Biochemist: The target is a GNAT family acetyltransferase from Pseudomonadota: MRLCKCSCSTAKTTRAWSDNQDSPIGLGRVIGDGGCFFVITDIAVIPQHQKKGVGDRIMRALMNYIQRHAPPSAYISLIASHGTPAFYARYGFEPALPPERAGMFLRIA

The starting design is a 71-residue minibinder: MKSNVFEFFVNSNLGVTKEDVARRALNEVKELYGVSDEEHEFEVEAEVDPPLDPGFVLYAVTVRVREKPPQ

Backbone model:
Amino acid sequence: MRLCKCSCSTAKTTRAWSDNQDSPIGLGRVIGDGGCFFVITDIAVIPQHQKKGVGDRIMRALMNYIQRHAPPSAYISLIASHGTPAFYARYGFEPALPPERAGMFLRIA
Amino acid sequence: MKSNVFEFFVNSNLGVTKEDVARRALNEVKELYGVSDEEHEFEVEAEVDPPLDPGFVLYAVTVRVREKPPQ
Repeated sequence: MRLCKCSCSTAKTTRAWSDNQDSPIGLGRVIGDGGCFFVITDIAVIPQHQKKGVGDRIMRALMNYIQRHAPPSAYISLIASHGTPAFYARYGFEPALPPERAGMFLRIA
Repeated sequence: MKSNVFEFFVNSNLGVTKEDVARRALNEVKELYGVSDEEHEFEVEAEVDPPLDPGFVLYAVTVRVREKPPQ
């Protein structure tokens, strides 16, 4: 599971979790600019709990937040790094496909 | 105003409280994303979800981060 924005480490939890009897099993994040644009990112579920509804619960929580705070015609985007298009389609997302659209990303080394 | 909303799902032993997981989630956000009390405001909520594993509590924890106004 990859949880960092400020680190090149990928799928590690902090010491606050790893030294306790807790275990994070899933994470999701949404970033908004305070207006019409939202990005869903950092959605991950540990392999042991995949296909048990955790991803759905995360998405529902994020979509509920967006629905409460997004103005009409808000645009929500994501890059499906750990999910499939079919999973996100259940929440109304359309794949970005040629010739109309293309997904683009860049990771700074 | 920009927003940053995190949703954690945490599988916890029976003795772990909402307050415990809320504190830990907030600390995770601060450590990984460089967010400080001096520049940001936080809202943290934890709710108990139906369990996935016998003998554990499943917490859904939401951390909301907003930038403080200058003052």

How does it sit?

Structural biologist: All structures and effects here are computed predictions, plausible but unconfirmed by measurement. The binder's first strand pairs, backbone to backbone, with the target strand spanning Ile25 to Gly32. Binder Val5, Glu7 and Phe9 face a target helix, while the binder's own helix covers target Trp17 and Asp22.

Biochemist: With that as the template, what does Lys2Glu/Asn11Val do?

Structural biologist: It is expected to hurt greatly, and no reliable pose emerges. Binder Lys2 lay against target Asp33, which glutamate might repel. Binder Asn11 bonded to target Ser23 through its backbone, as valine could in principle.

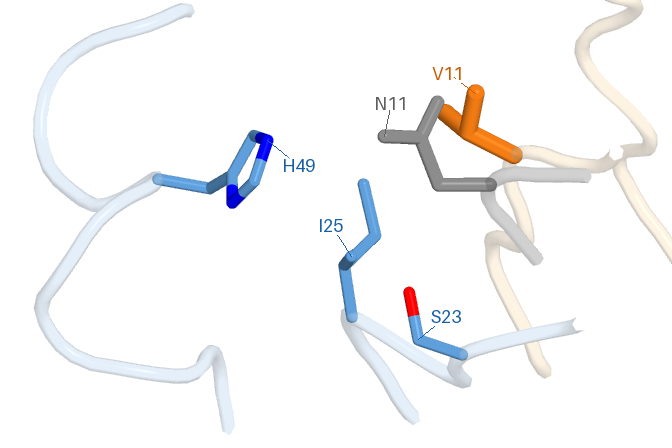
Asn11Val overlaid on the template's pose, with the old side chain gray, the new orange, and target Ser23, Ile25 and His49 blue. Only one of the repeated predictions is pictured each time, with dashes for its possible hydrogen bonds; the text follows the consensus of the predictions, so the two can differ.

Biochemist: And Ser3Asp/Ala25Gly?

Structural biologist: This candidate is inferior by the score. Aspartate keeps the hydrogen bonds to target Gly32 and Tyr65, but glycine only grazes target Trp17 and may loosen the binder's helix.

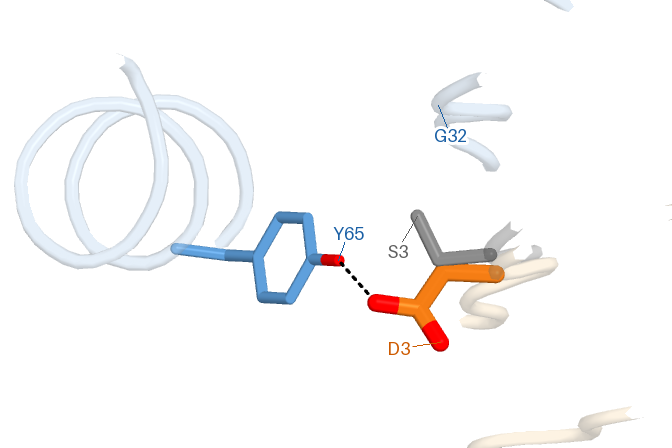
Ser3Asp with target Gly32 and Tyr65.

Biochemist: What about Phe8Leu/Asp49Phe?

Structural biologist: It is superior by the score and becomes the template. Leucine still rests on target Leu27, while the new phenylalanine trades a salt bridge with target Arg57 for packing. Binder Tyr33 also gains a hydrogen bond to target Asp42. Neither substitution can be credited alone.

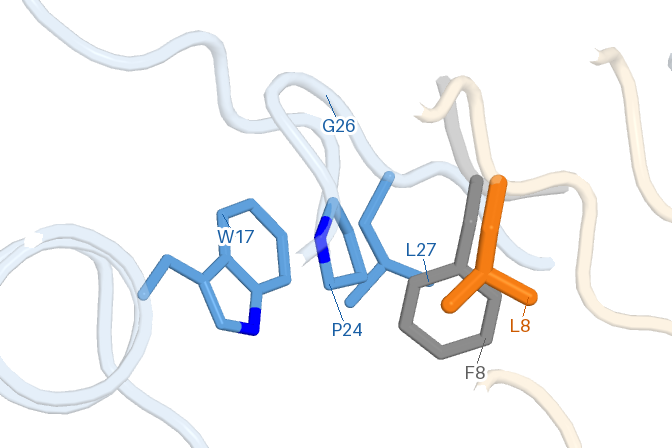
Phe8Leu with target Trp17, Pro24 and Leu27.

Biochemist: How does Phe9Ile/Phe49Ile/Pro50Lys fare?

Structural biologist: Together they are expected to help, and all carry forward. Binder Ile9 keeps the strand pairing and touches target Ile25, Val54 and Ile58, a greasy patch that may suit a compact, branched side chain. Binder Ile49 stays against target Arg57, though position 50 loses its backbone bond to that residue.

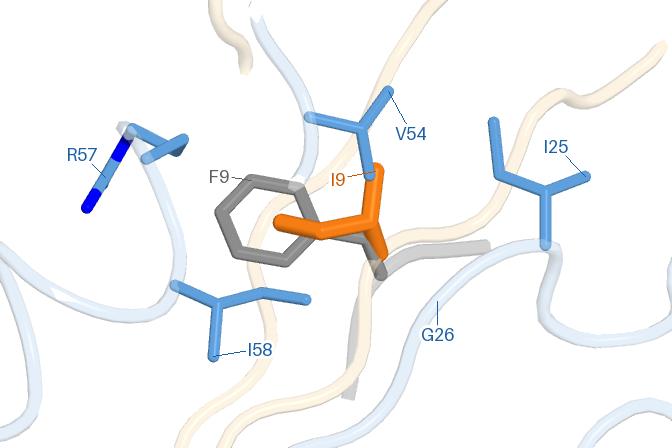
Phe9Ile with target Ile25, Val54, Arg57 and Ile58.

Biochemist: And Glu28Ile/Ile49Asp?

Structural biologist: The score is about level, so the template stays. Aspartate restores the salt bridge to target Arg57, while isoleucine cannot make glutamate's hydrogen bond to target Trp17. The effects may cancel.

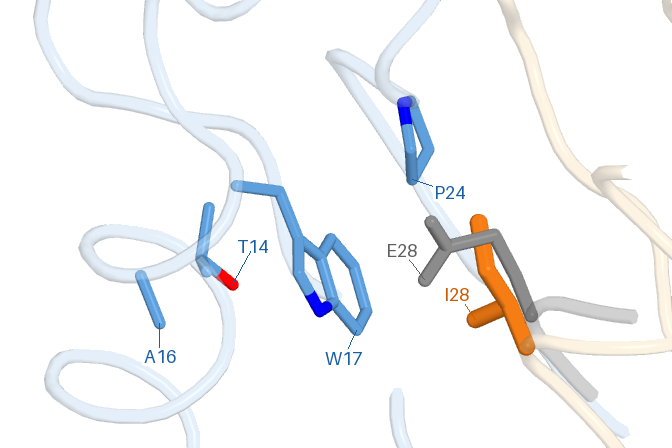
Glu28Ile with target Thr14, Trp17 and Pro24.

Biochemist: What of Glu7Trp/Glu47Asp/Asp53Gln?

Structural biologist: It is far inferior by the score, without a dependable pose. Binder Glu7 nestled against target Ile58, Ala61 and Leu62, where tryptophan may be too bulky. The other two positions had little or no target contact.

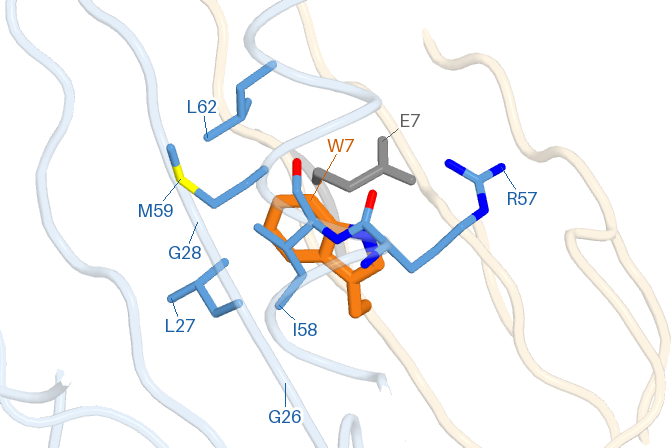
Glu7Trp overlaid on the template's pose, with target Gly28, Ile58 and Leu62.

Biochemist: And Arg24Ile/Leu52Arg?

Structural biologist: That pair is expected to hurt badly. The pose shifts, binder Arg24's salt bridge to target Asp22 disappears, and position 52 leaves target Lys52, perhaps because two positive charges repel.

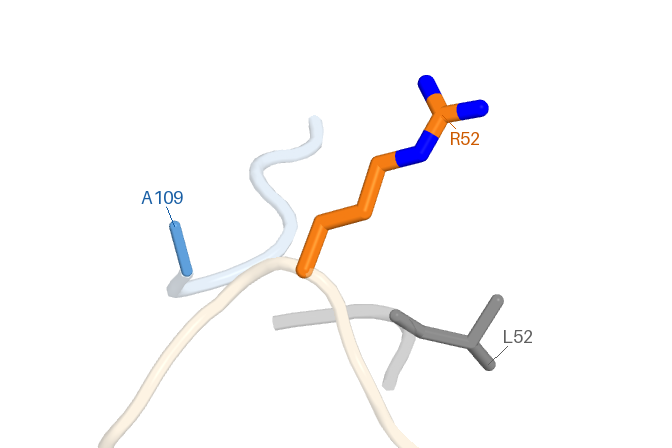
Leu52Arg with target Ala109, the old binder overlaid on the new pose.

Biochemist: What does Glu31Arg/Arg64Thr do?

Structural biologist: By the score, it is much inferior. Binder Glu31 only brushed target Arg15, but binder Arg64 lay on target Tyr65, and neither replacement holds a contact. Losing that packing may outweigh relieving a like-charge encounter with target Arg68.

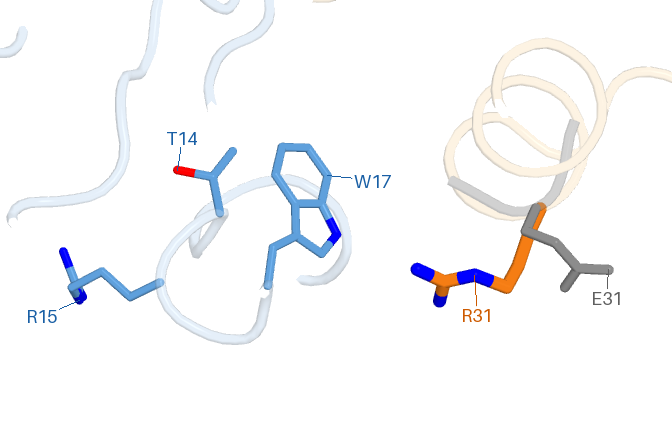
Glu31Arg with target Thr14, Arg15 and Trp17.

Biochemist: How about Glu7Gln/Arg24Lys?

Structural biologist: It is expected to hurt severely, leaving the binder's placement uncertain. Both changes are conservative, but lysine may not reproduce the broad hydrogen-bonding face that arginine offers target Asp22.

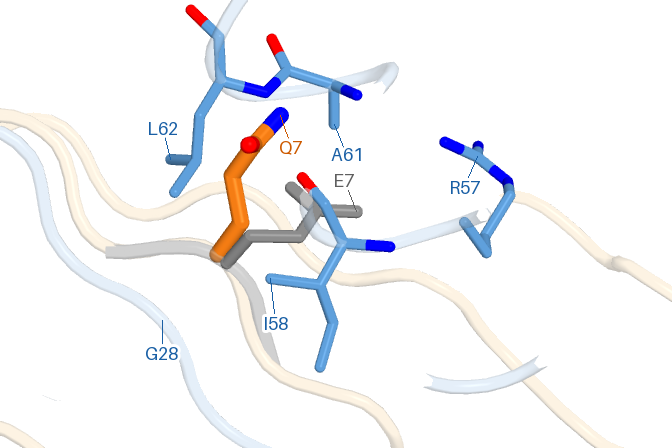
Glu7Gln overlaid on the template's pose, with target Ile58, Ala61 and Leu62.

Biochemist: And Glu7Ala/Arg24Tyr?

Structural biologist: This too is far inferior by the score, with no trustworthy pose. Alanine offers less surface to the target helix, and tyrosine has no charge to pair with target Asp22.

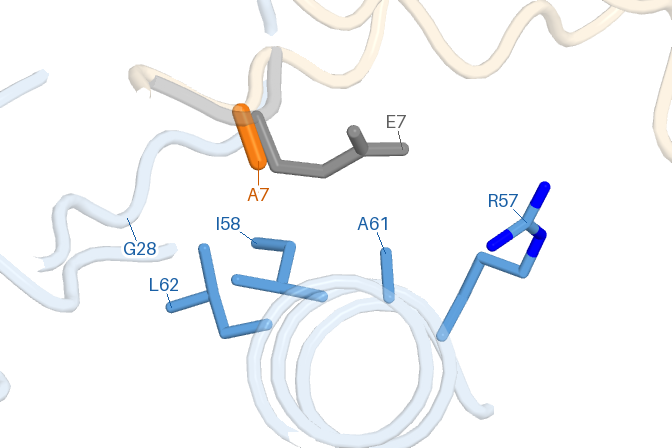
Glu7Ala overlaid on the template's pose, with target Ile58, Ala61 and Leu62.

Biochemist: What happens with Asn4Pro/Arg24Lys?

Structural biologist: It is expected to hurt greatly, and the pose is unresolved. Binder Asn4 hydrogen-bonded to target Arg29; proline lacks that polar side chain and tends to distort strands. The lysine may also contribute.

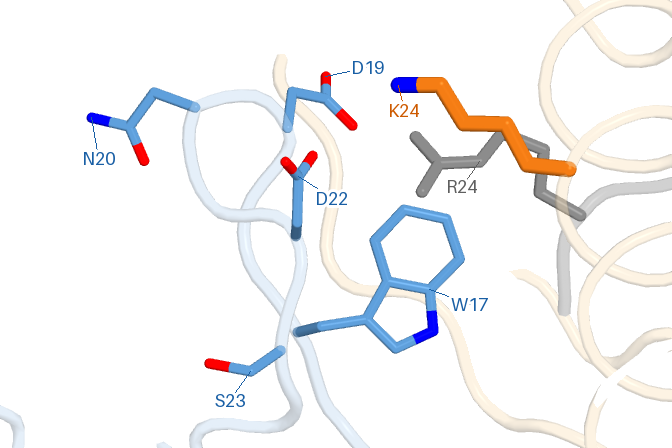
Arg24Lys with target Trp17, Asp19 and Asp22.

Biochemist: And Glu7Val/Ile49Asp?

Structural biologist: Superior by the score, this becomes the template. Valine, a good strand former, keeps the backbone bond to target Gly28 and meets target Ala61 and Leu62 without bringing a charge. Aspartate regains the salt bridge to target Arg57. Since Ile49Asp also appeared in a level candidate, valine may matter more, but it is not isolated.

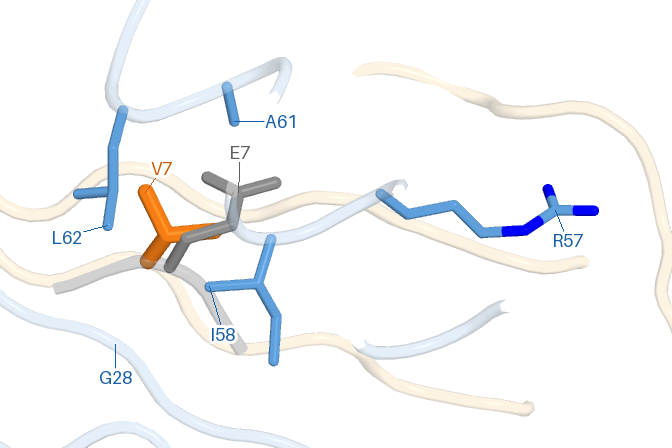
Glu7Val with target Gly28, Ala61 and Leu62.

Biochemist: What about Lys2His/Leu32Val?

Structural biologist: The candidate is far inferior by the score. Histidine scarcely reaches target Asp33, and the shorter valine loses leucine's packing against target Thr13 and Trp17.

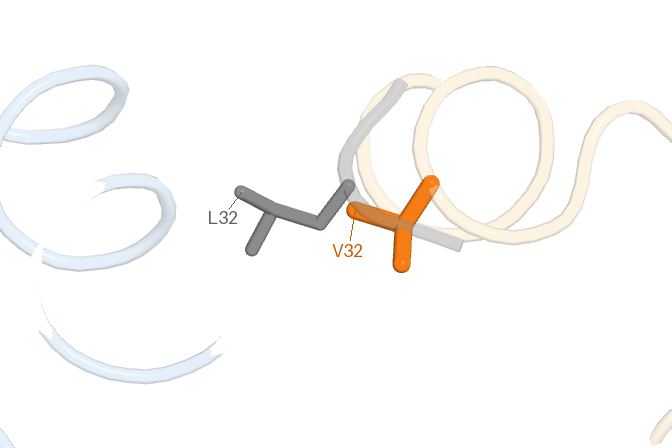
Leu32Val, the old binder overlaid on the new pose, with no target residue near enough to draw.

Biochemist: How does Val5Tyr/Val10Ile compare?

Structural biologist: It is expected to hurt. Tyrosine adds contact with target Leu62, and isoleucine settles against target Asp22 and Pro24. However, binder Arg24 exchanges its salt bridge for hydrogen bonds, which may cost more than the added packing returns.

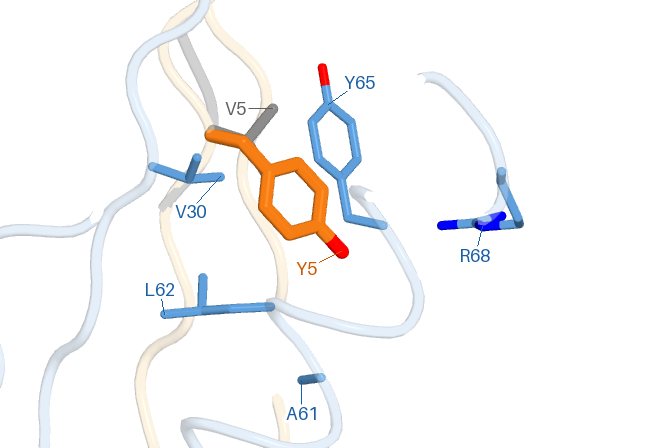
Val5Tyr with target Val30, Leu62 and Tyr65.

Biochemist: And Lys2Ile/Val7Ala?

Structural biologist: That is much inferior by the score. Isoleucine still touches target Asp33, but alanine loses target Ala61, the pose moves, and binder Glu28 loses its hydrogen bond to target Trp17. Alanine may be too small to seat the strand.

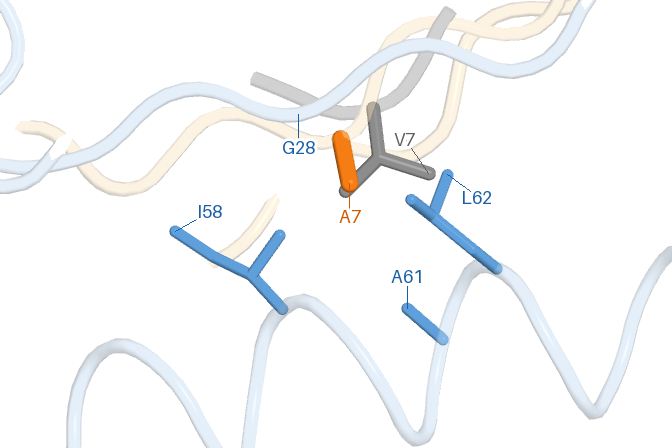
Val7Ala with target Gly28, Ala61 and Leu62.

Biochemist: What of Val5Ile/Arg24Asn/Tyr33His?

Structural biologist: These are expected to hurt substantially. Isoleucine preserves valine's contacts, so the likelier causes lie in the binder's helix: asparagine loses the salt bridge to target Asp22, and histidine loses the bond to target Asp42 and most contact with target Arg29.

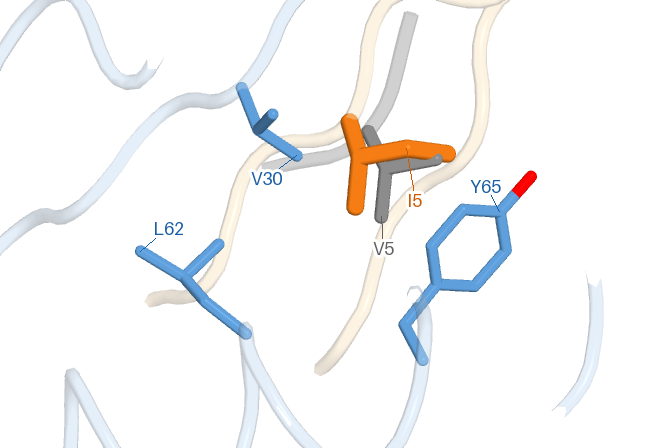
Val5Ile with target Val30, Leu62 and Tyr65.

Biochemist: And Leu8Glu/Ile9Gln/Leu58Met?

Structural biologist: By the score it is far inferior, and it cannot be placed reliably. Binder Leu8 and Ile9 covered nonpolar target residues, including Leu27 and Ile25, where burying polar groups is probably costly. Methionine's effect beside target Arg57 is unclear.

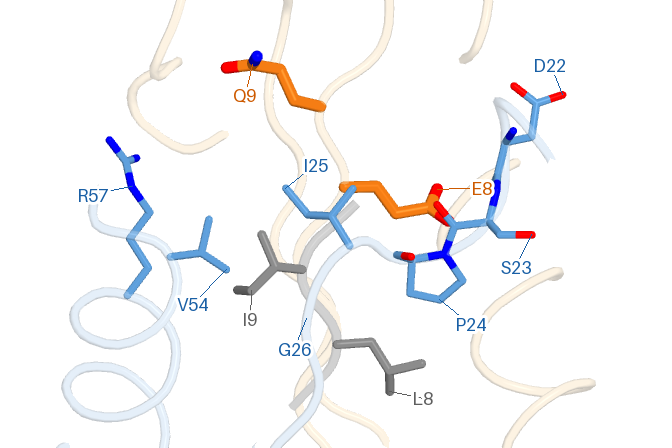
Leu8Glu/Ile9Gln overlaid on the template's pose, with target Pro24, Ile25 and Val54.

Biochemist: What does Lys2Glu/Ile9Tyr do?

Structural biologist: It is expected to hurt. Tyrosine keeps the backbone pairing but no longer packs against target Ile25 and Val54, suggesting a ring fits less well. Glutamate stays beside target Asp33, bringing like charges together.

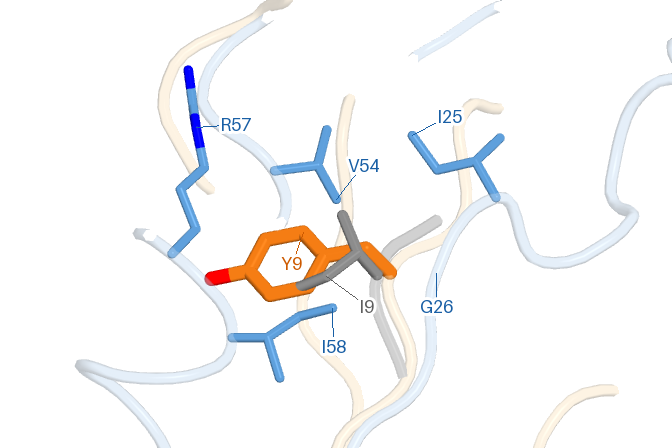
Ile9Tyr with target Ile25, Val54, Arg57 and Ile58.

Biochemist: And Lys2Thr/Lys50Val?

Structural biologist: This pair is inferior by the score. Valine retains the backbone bond to target Arg57, but threonine only skims target Asp33, and binder Ser3 loses its hold on target Tyr65.

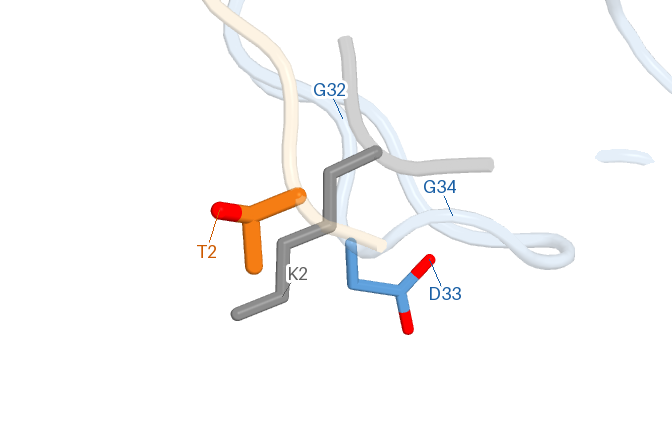
Lys2Thr with target Gly32, Asp33 and Gly34.

Biochemist: Which design comes out best overall?

Structural biologist: The one carrying Glu7Val/Phe8Leu/Phe9Ile/Pro50Lys, with binder Asp49 restored, which is far superior to the start by the score: MKSNVFVLIVNSNLGVTKEDVARRALNEVKELYGVSDEEHEFEVEAEVDKPLDPGFVLYAVTVRVREKPPQ

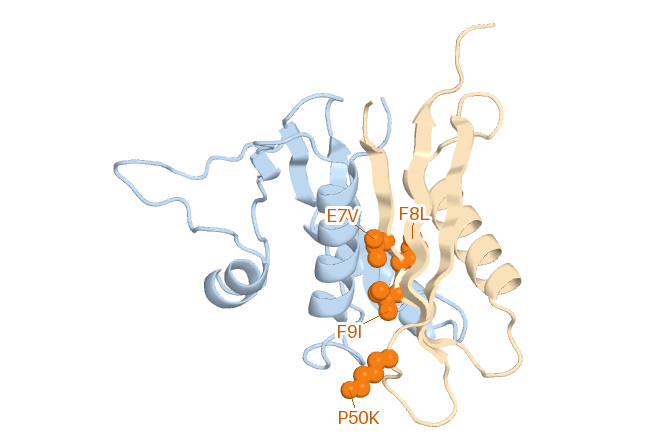
The final complex, target pale blue and binder pale orange, with side chains that differ from the start as orange spheres.

Biochemist: So what does this target want from a binder?

Structural biologist: The predictions favor a paired strand with medium-sized aliphatic side chains: binder Val5, Val7 and Ile9 toward the target helix, and binder Leu8 over target Pro24 and Leu27. Around it they favor complementary charges, with binder Arg24 at target Asp22, binder Asp49 at target Arg57, and binder Lys2 beside target Asp33. Every candidate replacing binder Arg24 or Lys2 is inferior by the score.

At the edges, they favor keeping binder Glu28 and Leu32 on target Trp17, binder Tyr33 on target Arg29 and Asp42, and binder Ser3 and Arg64 on target Tyr65. Within the binder's strand, they disfavor proline, aromatic rings at 5, 7 or 9, alanine at 7, and polar groups at 8 and 9. Because substitutions always come in groups here, each single-position preference remains an inference.